Mutating a Minibinder against the Manganese Transport Regulator

The binder covered a patch of the manganese transport regulator from Bacillales made of short helical stretches and the loops around them. Small residues and a proline lay on one side of this surface, with tyrosines and basic side chains on the other. The binder, a 90-residue minibinder, faced it with its first and fourth helices and its N-terminal loop.

Target sequence: MKPTPSMEDYLEKVYLLIKNKGYARSADMASLLDVNPSSVTKMIQKLGEMGYINYEKYRGITLTTKGEQAAKSLVEKHQILEELLRRIGVDEDKIYHEVEGIEHYISDQTVERLSNLIDFFNKHQAIQNSFMNFRNNEKKHF

Starting binder: SSKDPVTPEDFELLDEAVEEALEYEEQYDFKAYLDNEDPRKGYKIGKSLRAFVTSPEYKKLSLKERLKEYNLRVDKLYPQAEFVKRKEAQ

Predicted structure:
Amino acid sequence: MKPTPSMEDYLEKVYLLIKNKGYARSADMASLLDVNPSSVTKMIQKLGEMGYINYEKYRGITLTTKGEQAAKSLVEKHQILEELLRRIGVDEDKIYHEVEGIEHYISDQTVERLSNLIDFFNKHQAIQNSFMNFRNNEKKHF
Amino acid sequence: SSKDPVTPEDFELLDEAVEEALEYEEQYDFKAYLDNEDPRKGYKIGKSLRAFVTSPEYKKLSLKERLKEYNLRVDKLYPQAEFVKRKEAQ
Repeated sequence: MKPTPSMEDYLEKVYLLIKNKGYARSADMASLLDVNPSSVTKMIQKLGEMGYINYEKYRGITLTTKGEQAAKSLVEKHQILEELLRRIGVDEDKIYHEVEGIEHYISDQTVERLSNLIDFFNKHQAIQNSFMNFRNNEKKHF
Repeated sequence: SSKDPVTPEDFELLDEAVEEALEYEEQYDFKAYLDNEDPRKGYKIGKSLRAFVTSPEYKKLSLKERLKEYNLRVDKLYPQAEFVKRKEAQ
């Protein structure tokens, strides 16, 4: 069963909390996601039933191997989409919000292709510069 | 969702989280002492949490306000606990 967008958001946030400060508790999730503790408990129970997480007294929320793999993939997808938007000239202050709005609907294949495009620009900086010049000359109003 | 009504279960769940943190703090302070860390720093933070959650001021707070204060105080405790956890893993 594939995680819903809401479940993916939880997994991503749990992973980042553990990576950044070493733990993830239900109260952290409630504050971070601006939801009631009972909503977090229900989601944690569902993610546990699906084999993505465990809950341990004192340690809080932990990721299973399946959960960690899924969360890492979601974090990588988020980072690739942020870099893409940055490379095409989207204003930095818009990038996070716009990626949050689309990331759960982008297939793994699409992310791989976008990663390839980013890698190509990295290896061919003159082409990246030409793209930016082209964009400035071909402006459209939206 | 933050739009859902707050229920007594929400308060009970936060109370459980507070008790868990207090129990963790007791274990952390003792272990930090045994590992020759600065146990008085962790000990004072834990006493502050217990004093706060038993205070009349805490009892007047809304659920959101309690969550904010809990996380602020427990985050101070967890930086100390994270250091101890890293030493335990060695």

All structures and effects described here came from computation, and none from experiment. Each trial placed mutations in the best binder so far, called the template, and was compared with it.

Trial 1. When Val6Leu/Leu13Met/Glu82Leu was applied, contact with the target was predicted to weaken. Leu13 of the first helix had rested against the target's Pro37 and Ser38, whereas Val6 only grazed the target's Asn36 and Glu82 had no lasting partner. The variant could not be placed reliably. Flexible methionine may have fitted the proline less well than leucine, but its effect was not isolated.

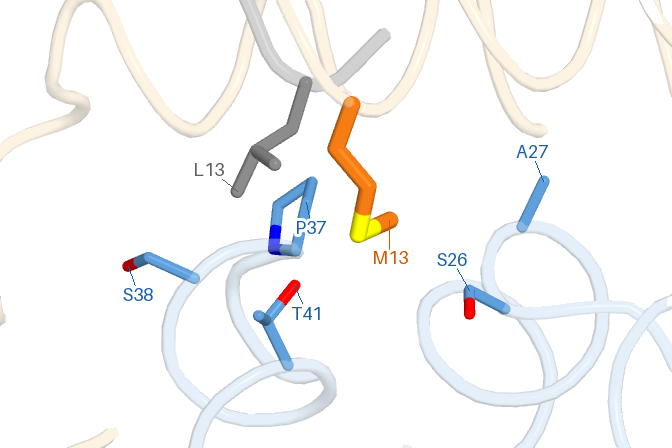
Leu13Met near the target's Ala27, Pro37, Ser38 and Thr41, with the old side chain gray, the new one orange and target residues blue. In every panel, a dashed line is a polar contact in that particular model; some don't hold up in repeat predictions, and the text doesn't count them.

Trial 2. The modelled grip of the Pro39Val/Arg73Trp/Lys76Tyr variant on the target tightened. Position 39 in the second helix and positions 73 and 76 in the fourth made no steady target contact before or after, so direct contacts did not explain the gain. An indirect effect on the fold or pose was possible. This variant became the template.

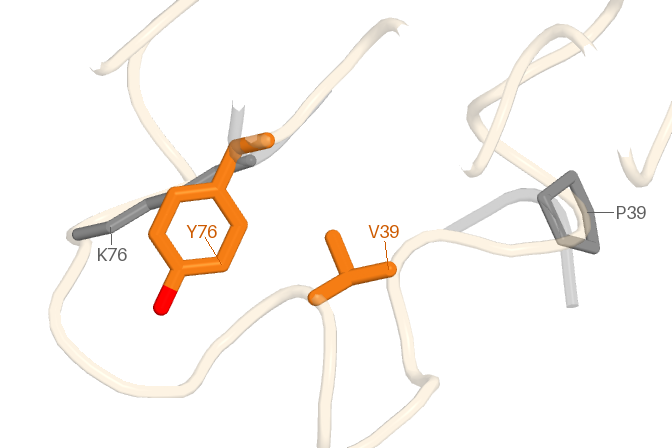
Pro39Val and Lys76Tyr, with the old binder laid onto the new pose and no target residue close enough to draw.

Trial 3. The binder bearing Asp4Leu/Asp10His/Asp75Gln was predicted to stick far worse than the template. Asp10 had hydrogen-bonded to both the side chain and backbone of the target's Ser38, and Asp75 had paired with the target's Lys21. Asp4 had bonded to the target's Asn36 through its backbone. No dependable pose emerged. A carboxylate suits the exposed backbone amides at the start of a helix, where Ser38 lay, so losing Asp10 was a plausible contributor.

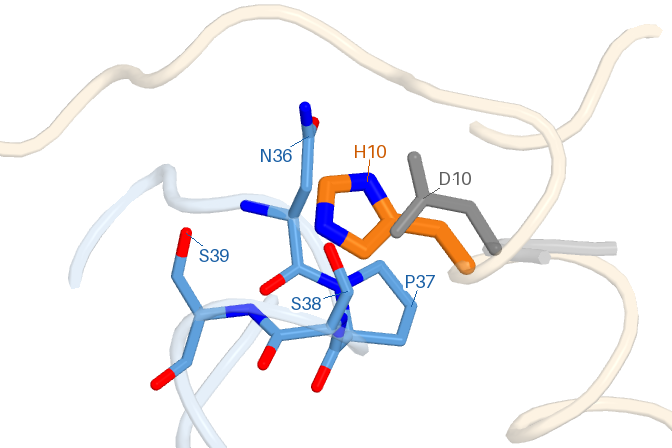
Asp10His, laid onto the earlier pose, beside the target's Asn36, Pro37, Ser38 and Ser39.

Trial 4. The mutations Asp10Thr/Leu13Thr/Tyr78Thr sharply lowered predicted affinity. Asp10 and Leu13 had together held the target's Pro37 and Ser38. In this template, Tyr78 of the fourth helix lay against the target's Tyr23 and Tyr58 and bonded to the Tyr58 backbone. The variant's position was uncertain. Threonine offers neither aspartate's charge nor the reach of leucine or tyrosine, and both ends of the interface may have suffered.

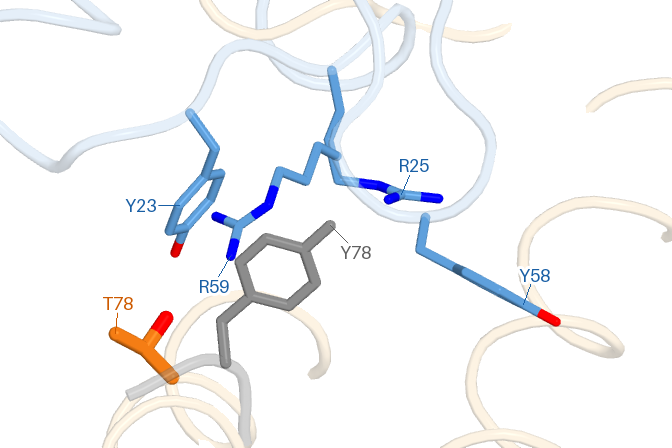
Tyr78Thr, laid onto the earlier pose, near the target's Tyr23, Arg25, Tyr58 and Arg59.

Trial 5. With Leu67Met/Glu82Thr, contact with the target was expected to weaken greatly. Leu67 had covered a small nonpolar patch formed by the target's Ala27, Ala30 and Pro37, and Glu82 in this template formed a salt bridge with the target's Arg59. No trustworthy complex was obtained. Methionine kept the nonpolar character but changed the shape, while threonine gave up the charge; either could have mattered.

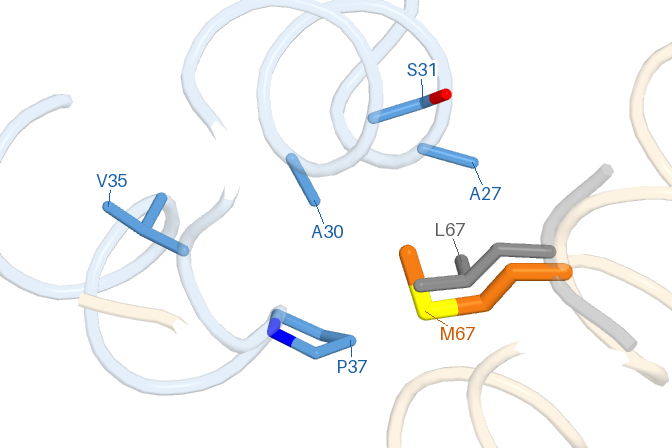
Leu67Met facing the target's Ala27, Ala30 and Pro37.

Trial 6. The computed hold of the Lys3Arg/Glu23Asn/Lys85Leu variant loosened considerably, and its pose was unresolved. Neither binder lysine had a steady partner, but Glu23 of the first helix had paired with the target's Lys57 and leaned on Tyr58. Shorter, neutral asparagine cannot form that salt bridge, which made it the likeliest cause.

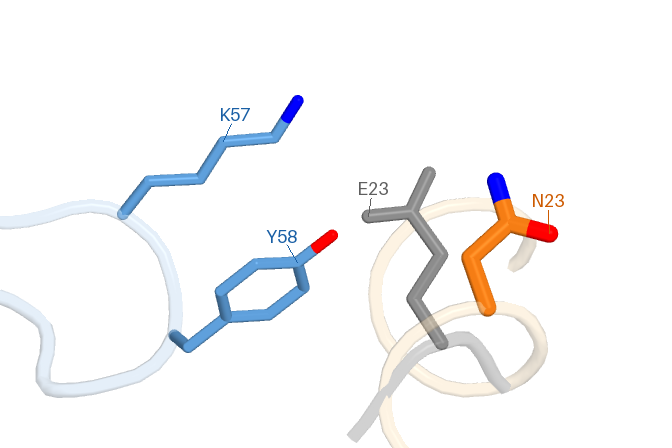
Glu23Asn beside the target's Lys57 and Tyr58.

Trial 7. The binder carrying Asp10Trp/Tyr78Ile was expected to adhere much less well than the template, with no reliable placement. Tryptophan put a bulky ring where a small carboxylate had bonded to the target's Ser38. Isoleucine removed the ring and hydroxyl that had met the target's Tyr23 and Tyr58. Nonpolar bulk was apparently no substitute for these specific contacts.

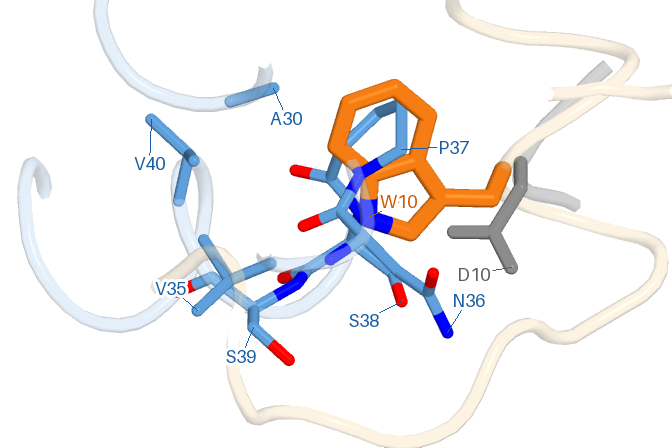
Asp10Trp, laid onto the earlier pose, near the target's Asn36, Pro37, Ser38 and Ser39.

Trial 8. Pro5Lys/Gln27Glu/Tyr78Phe reduced the predicted affinity. Lys5 kept the backbone hydrogen bond that proline had made to the target's Asn36. Glu27 still bonded to the target's Tyr58 but no longer packed against it. Phe78 lay against the target's Tyr23 and Arg25, having lost both the packing and the backbone bond to Tyr58. A thinner hold on Tyr58 thus seemed responsible, although two mutations shared in it.

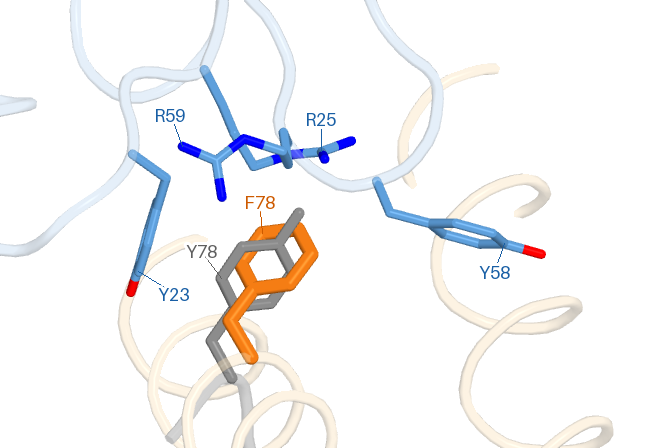
Tyr78Phe among the target's Tyr23, Arg25, Tyr58 and Arg59.

Trial 9. When Glu23Pro/Leu63Lys was introduced, the modelled interaction weakened severely and no pose was dependable. Proline removed the charge that had met the target's Lys57, as asparagine had, and could also have distorted the first helix. Lysine brought a charge to the place where Leu63 of the fourth helix had touched the target's nonpolar Pro37.

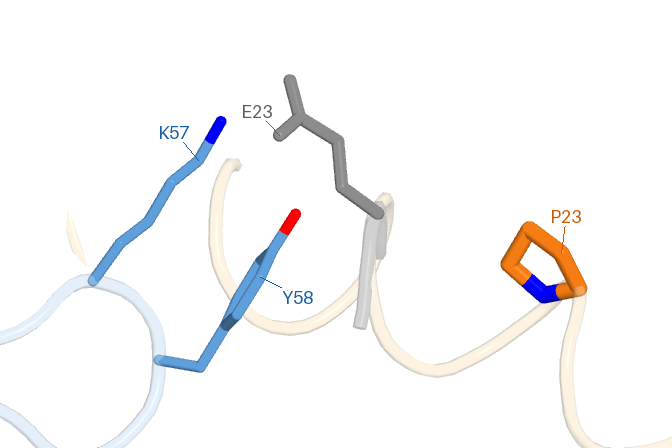
Glu23Pro, laid onto the earlier pose, beside the target's Lys57 and Tyr58.

Trial 10. The predicted grip of the Ala17Asp/Pro79Gln variant tightened greatly. Neither original residue had held the target steadily. Afterwards Asp17 merely brushed the target's Ala27 and Gln79 made no lasting contact, so their own contacts explained little. Aspartate may have complemented the target's nearby Arg25, and removing proline may have regularized the fourth helix. Both mutations joined the template, in which the binder's Glu20, Tyr70 and Tyr78 all engaged Arg25.

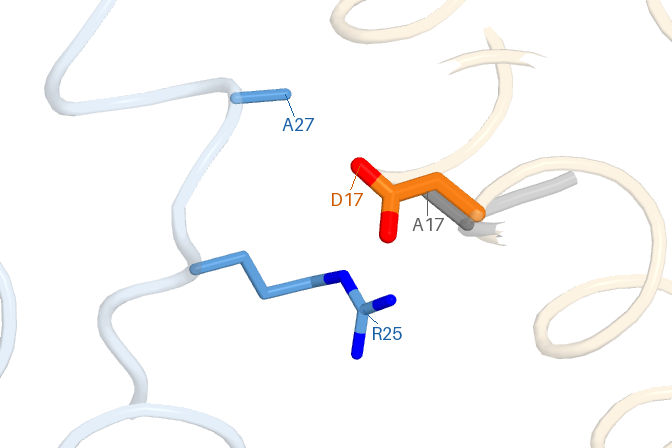
Ala17Asp near the target's Arg25 and Ala27.

Trial 11. The binder bearing Asn71Asp/Val74Leu was computed to stick far worse than the template. Asn71 had hydrogen-bonded to the target's Ala27 backbone and Ser31; Asp71 lost both bonds and sat near the like-charged Asp28. Leu74 packed on the target's Tyr23 and Arg25, which valine had scarcely reached. Elsewhere, the binder's Asp17 gained a salt bridge to the target's Arg25 and a bond to the Ala27 backbone, while its Glu9 left the target's Ser38 and its Glu23 left Tyr58. The new contacts apparently could not offset the losses and repulsion.

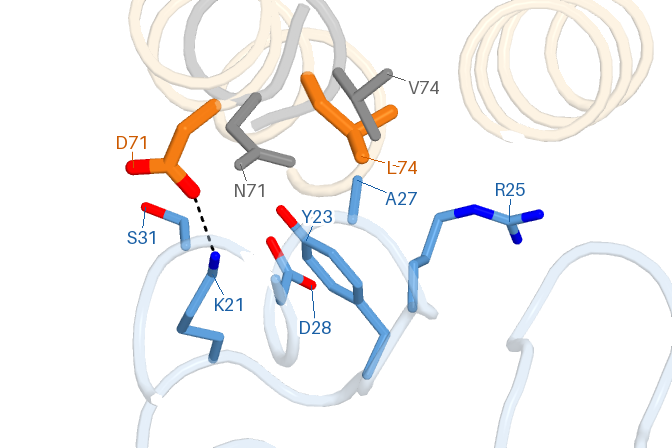
Asn71Asp and Val74Leu near the target's Tyr23, Arg25, Ala27, Asp28 and Ser31.

Trial 12. Gln27Phe/Asp75Asn/Tyr78Ile cut predicted affinity steeply and left the pose in doubt. Gln27 and Tyr78 had both hydrogen-bonded to the target's Tyr58, which their nonpolar replacements could not do. Asp75 had bonded to the target's Lys21 and Tyr23 despite lying near its Asp28. Asparagine would have relieved that repulsion, but at the price of the salt bridge.

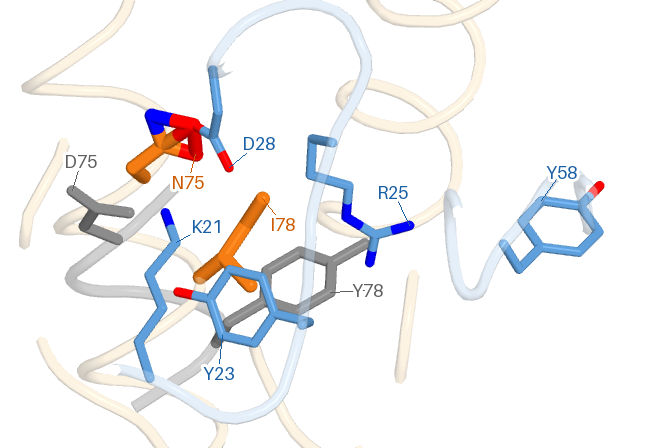
Asp75Asn and Tyr78Ile near the target's Lys21, Tyr23, Arg25, Asp28 and Tyr58.

Trial 13. Once Leu13Gln/Asp17Phe/Asn71Lys was applied, binding was predicted to weaken greatly. Gln13 kept the target's Pro37 but traded Ser38 for a hydrogen bond to Thr41, and Phe17 packed on the target's Ser26 and Pro37. Lys71 formed a salt bridge with the target's Asp28, yet approached the like-charged Lys21 and lost the bonds to Ala27 and Ser31. Both charges tried at position 71 had forfeited those bonds, suggesting that a neutral amide suited it better.

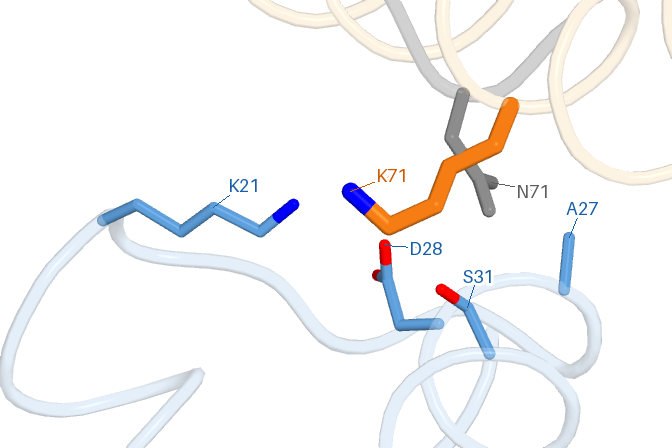
Asn71Lys among the target's Lys21, Ala27, Asp28 and Ser31.

Trial 14. The modelled grip of the Glu20Lys/Leu67Asn/Tyr70Trp variant slackened drastically, with no credible pose. Glu20 had paired with the target's Arg25 and bonded to the Tyr58 backbone, so lysine reversed a charge beside a basic surface. Asn67 offered a polar group to the target's alanine and proline patch, and Trp70 lacked the hydroxyl suited to bonding with Arg25. Any of these could have been costly.

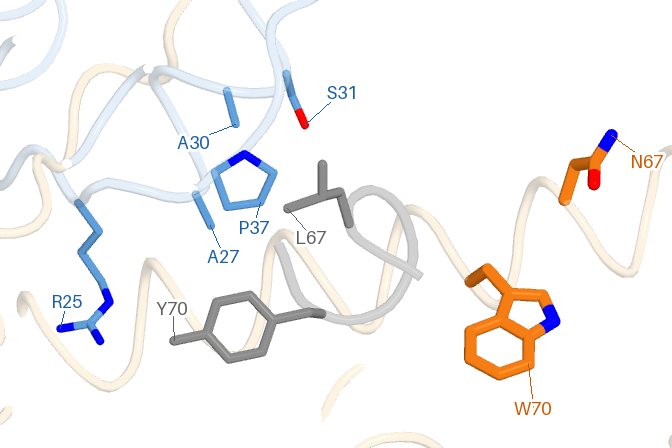
Leu67Asn and Tyr70Trp, laid onto the earlier pose, near the target's Arg25, Ala27, Ala30 and Pro37.

Trial 15. The binder carrying Ser2Tyr/Leu67Asn was expected to hold on much more weakly than the template and could not be positioned with confidence. Ser2 in the N-terminal loop had lain against the target's Asp34, joined backbone to backbone. Tyrosine could in principle keep such a bond, so the repeated loss of Leu67 from the nonpolar patch was the readier explanation, though unproven.

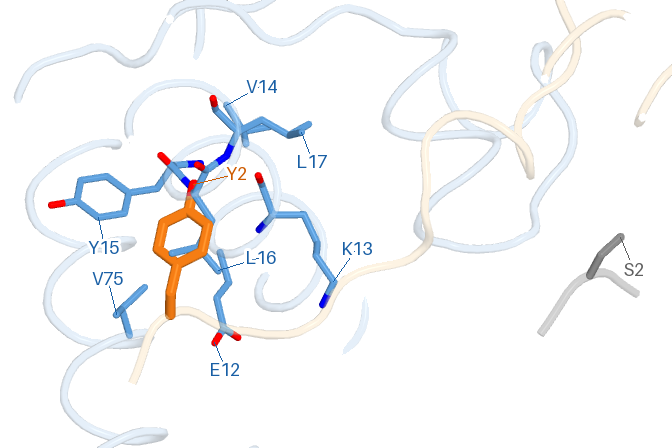
Ser2Tyr, laid onto the earlier pose, with the target's Glu12 to Leu17 and Val75.

Trial 16. Asp10Glu/Leu63Met/Tyr70His lowered the computed affinity substantially, and no reliable pose remained. Glutamate kept the charge that had met the target's Ser38 but added a methylene, so reach may have mattered as well as charge. Methionine altered the shape facing the target's Pro37, and histidine was probably too short to reproduce the bond from Tyr70 to the target's Arg25.

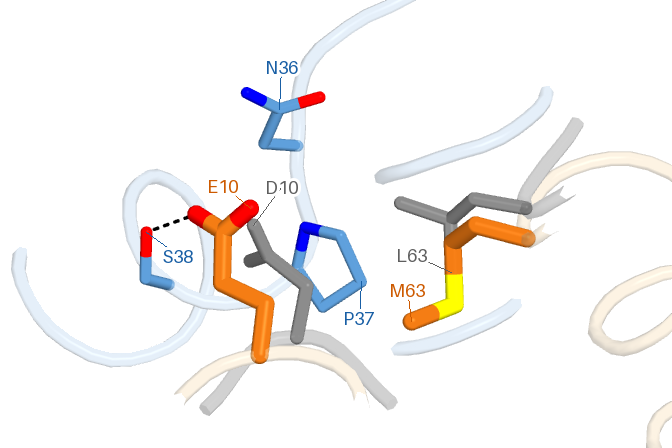
Asp10Glu and Leu63Met around the target's Asn36, Pro37 and Ser38.

Trial 17. With Asp4Leu/Tyr70Phe in place, contact with the target was predicted to weaken markedly, and the pose became uncertain. Phenylalanine kept the ring that had rested on the target's Ala27 but lacked the hydroxyl for Arg25, as had tryptophan and histidine. Asp4 had bonded to the target's Asn36 only through its backbone, although leucine might still have unsettled the loop.

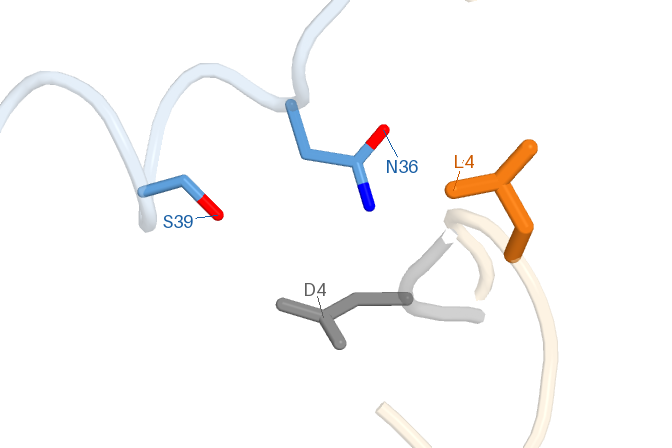
Asp4Leu, laid onto the earlier pose, near the target's Asn36 and Ser39.

Trial 18. The expected grip of the Tyr24Leu/Leu67Glu variant loosened greatly, with no dependable complex. Tyr24 of the first helix had packed against the target's Tyr58, and leucine removed its aromatic face. Glutamate directed a charge toward the target's Ala27, Ala30 and Pro37. Together with the methionine and asparagine variants, this suggested that the patch preferred leucine's shape as well as its hydrophobicity.

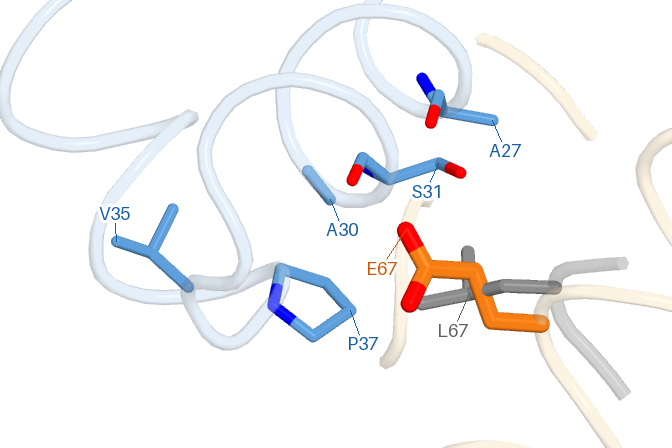
Leu67Glu facing the target's Ala27, Ala30 and Pro37.

The best design overall came from trial 10 and carried Ala17Asp/Pro39Val/Arg73Trp/Lys76Tyr/Pro79Gln. It was predicted to bind far better than the starting binder, through a confidently modelled interface.

Final binder: SSKDPVTPEDFELLDEDVEEALEYEEQYDFKAYLDNEDVRKGYKIGKSLRAFVTSPEYKKLSLKERLKEYNLWVDYLYQQAEFVKRKEAQ

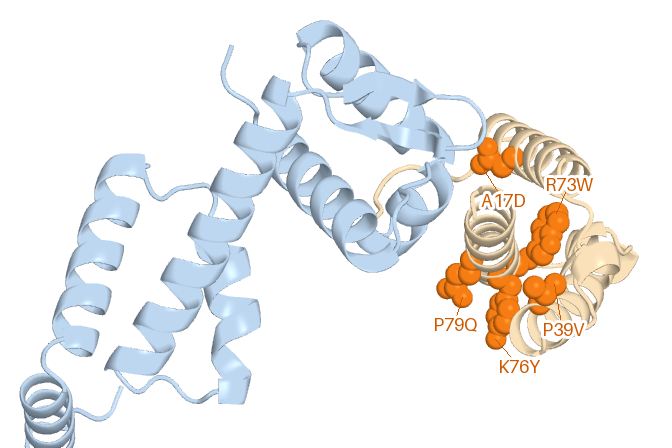
The whole final complex, with the target pale blue, the binder pale orange and side chains that differ from the start as orange spheres.

Because every trial combined mutations, the preferences at single positions remained inferences. Around the target's Pro37 and Ser38, the predictions favored a short carboxylate at binder position 10 and leucines at 13, 63 and 67, the last also covering Ala27 and Ala30. The binder's N-terminal backbone bonded to the target's Asp34 and Asn36. A neutral asparagine at 71 suited the target's Ala27 backbone and Ser31.

On the basic, aromatic side, the predictions favored binder Glu20, Glu23 and Asp75 opposite the target's Arg25, Lys57 and Lys21, respectively. They also favored hydroxyl-bearing tyrosines at 70 and 78 against the target's Arg25, with binder Tyr24, Gln27 and Tyr78 surrounding its Tyr58. The changes to avoid were polar groups on the nonpolar patch, a charge at 71, lost salt bridges or hydroxyls, and even modest alterations at 10. The predicted gains came from leaving these contacts in place and mutating positions that had no steady hold on the target.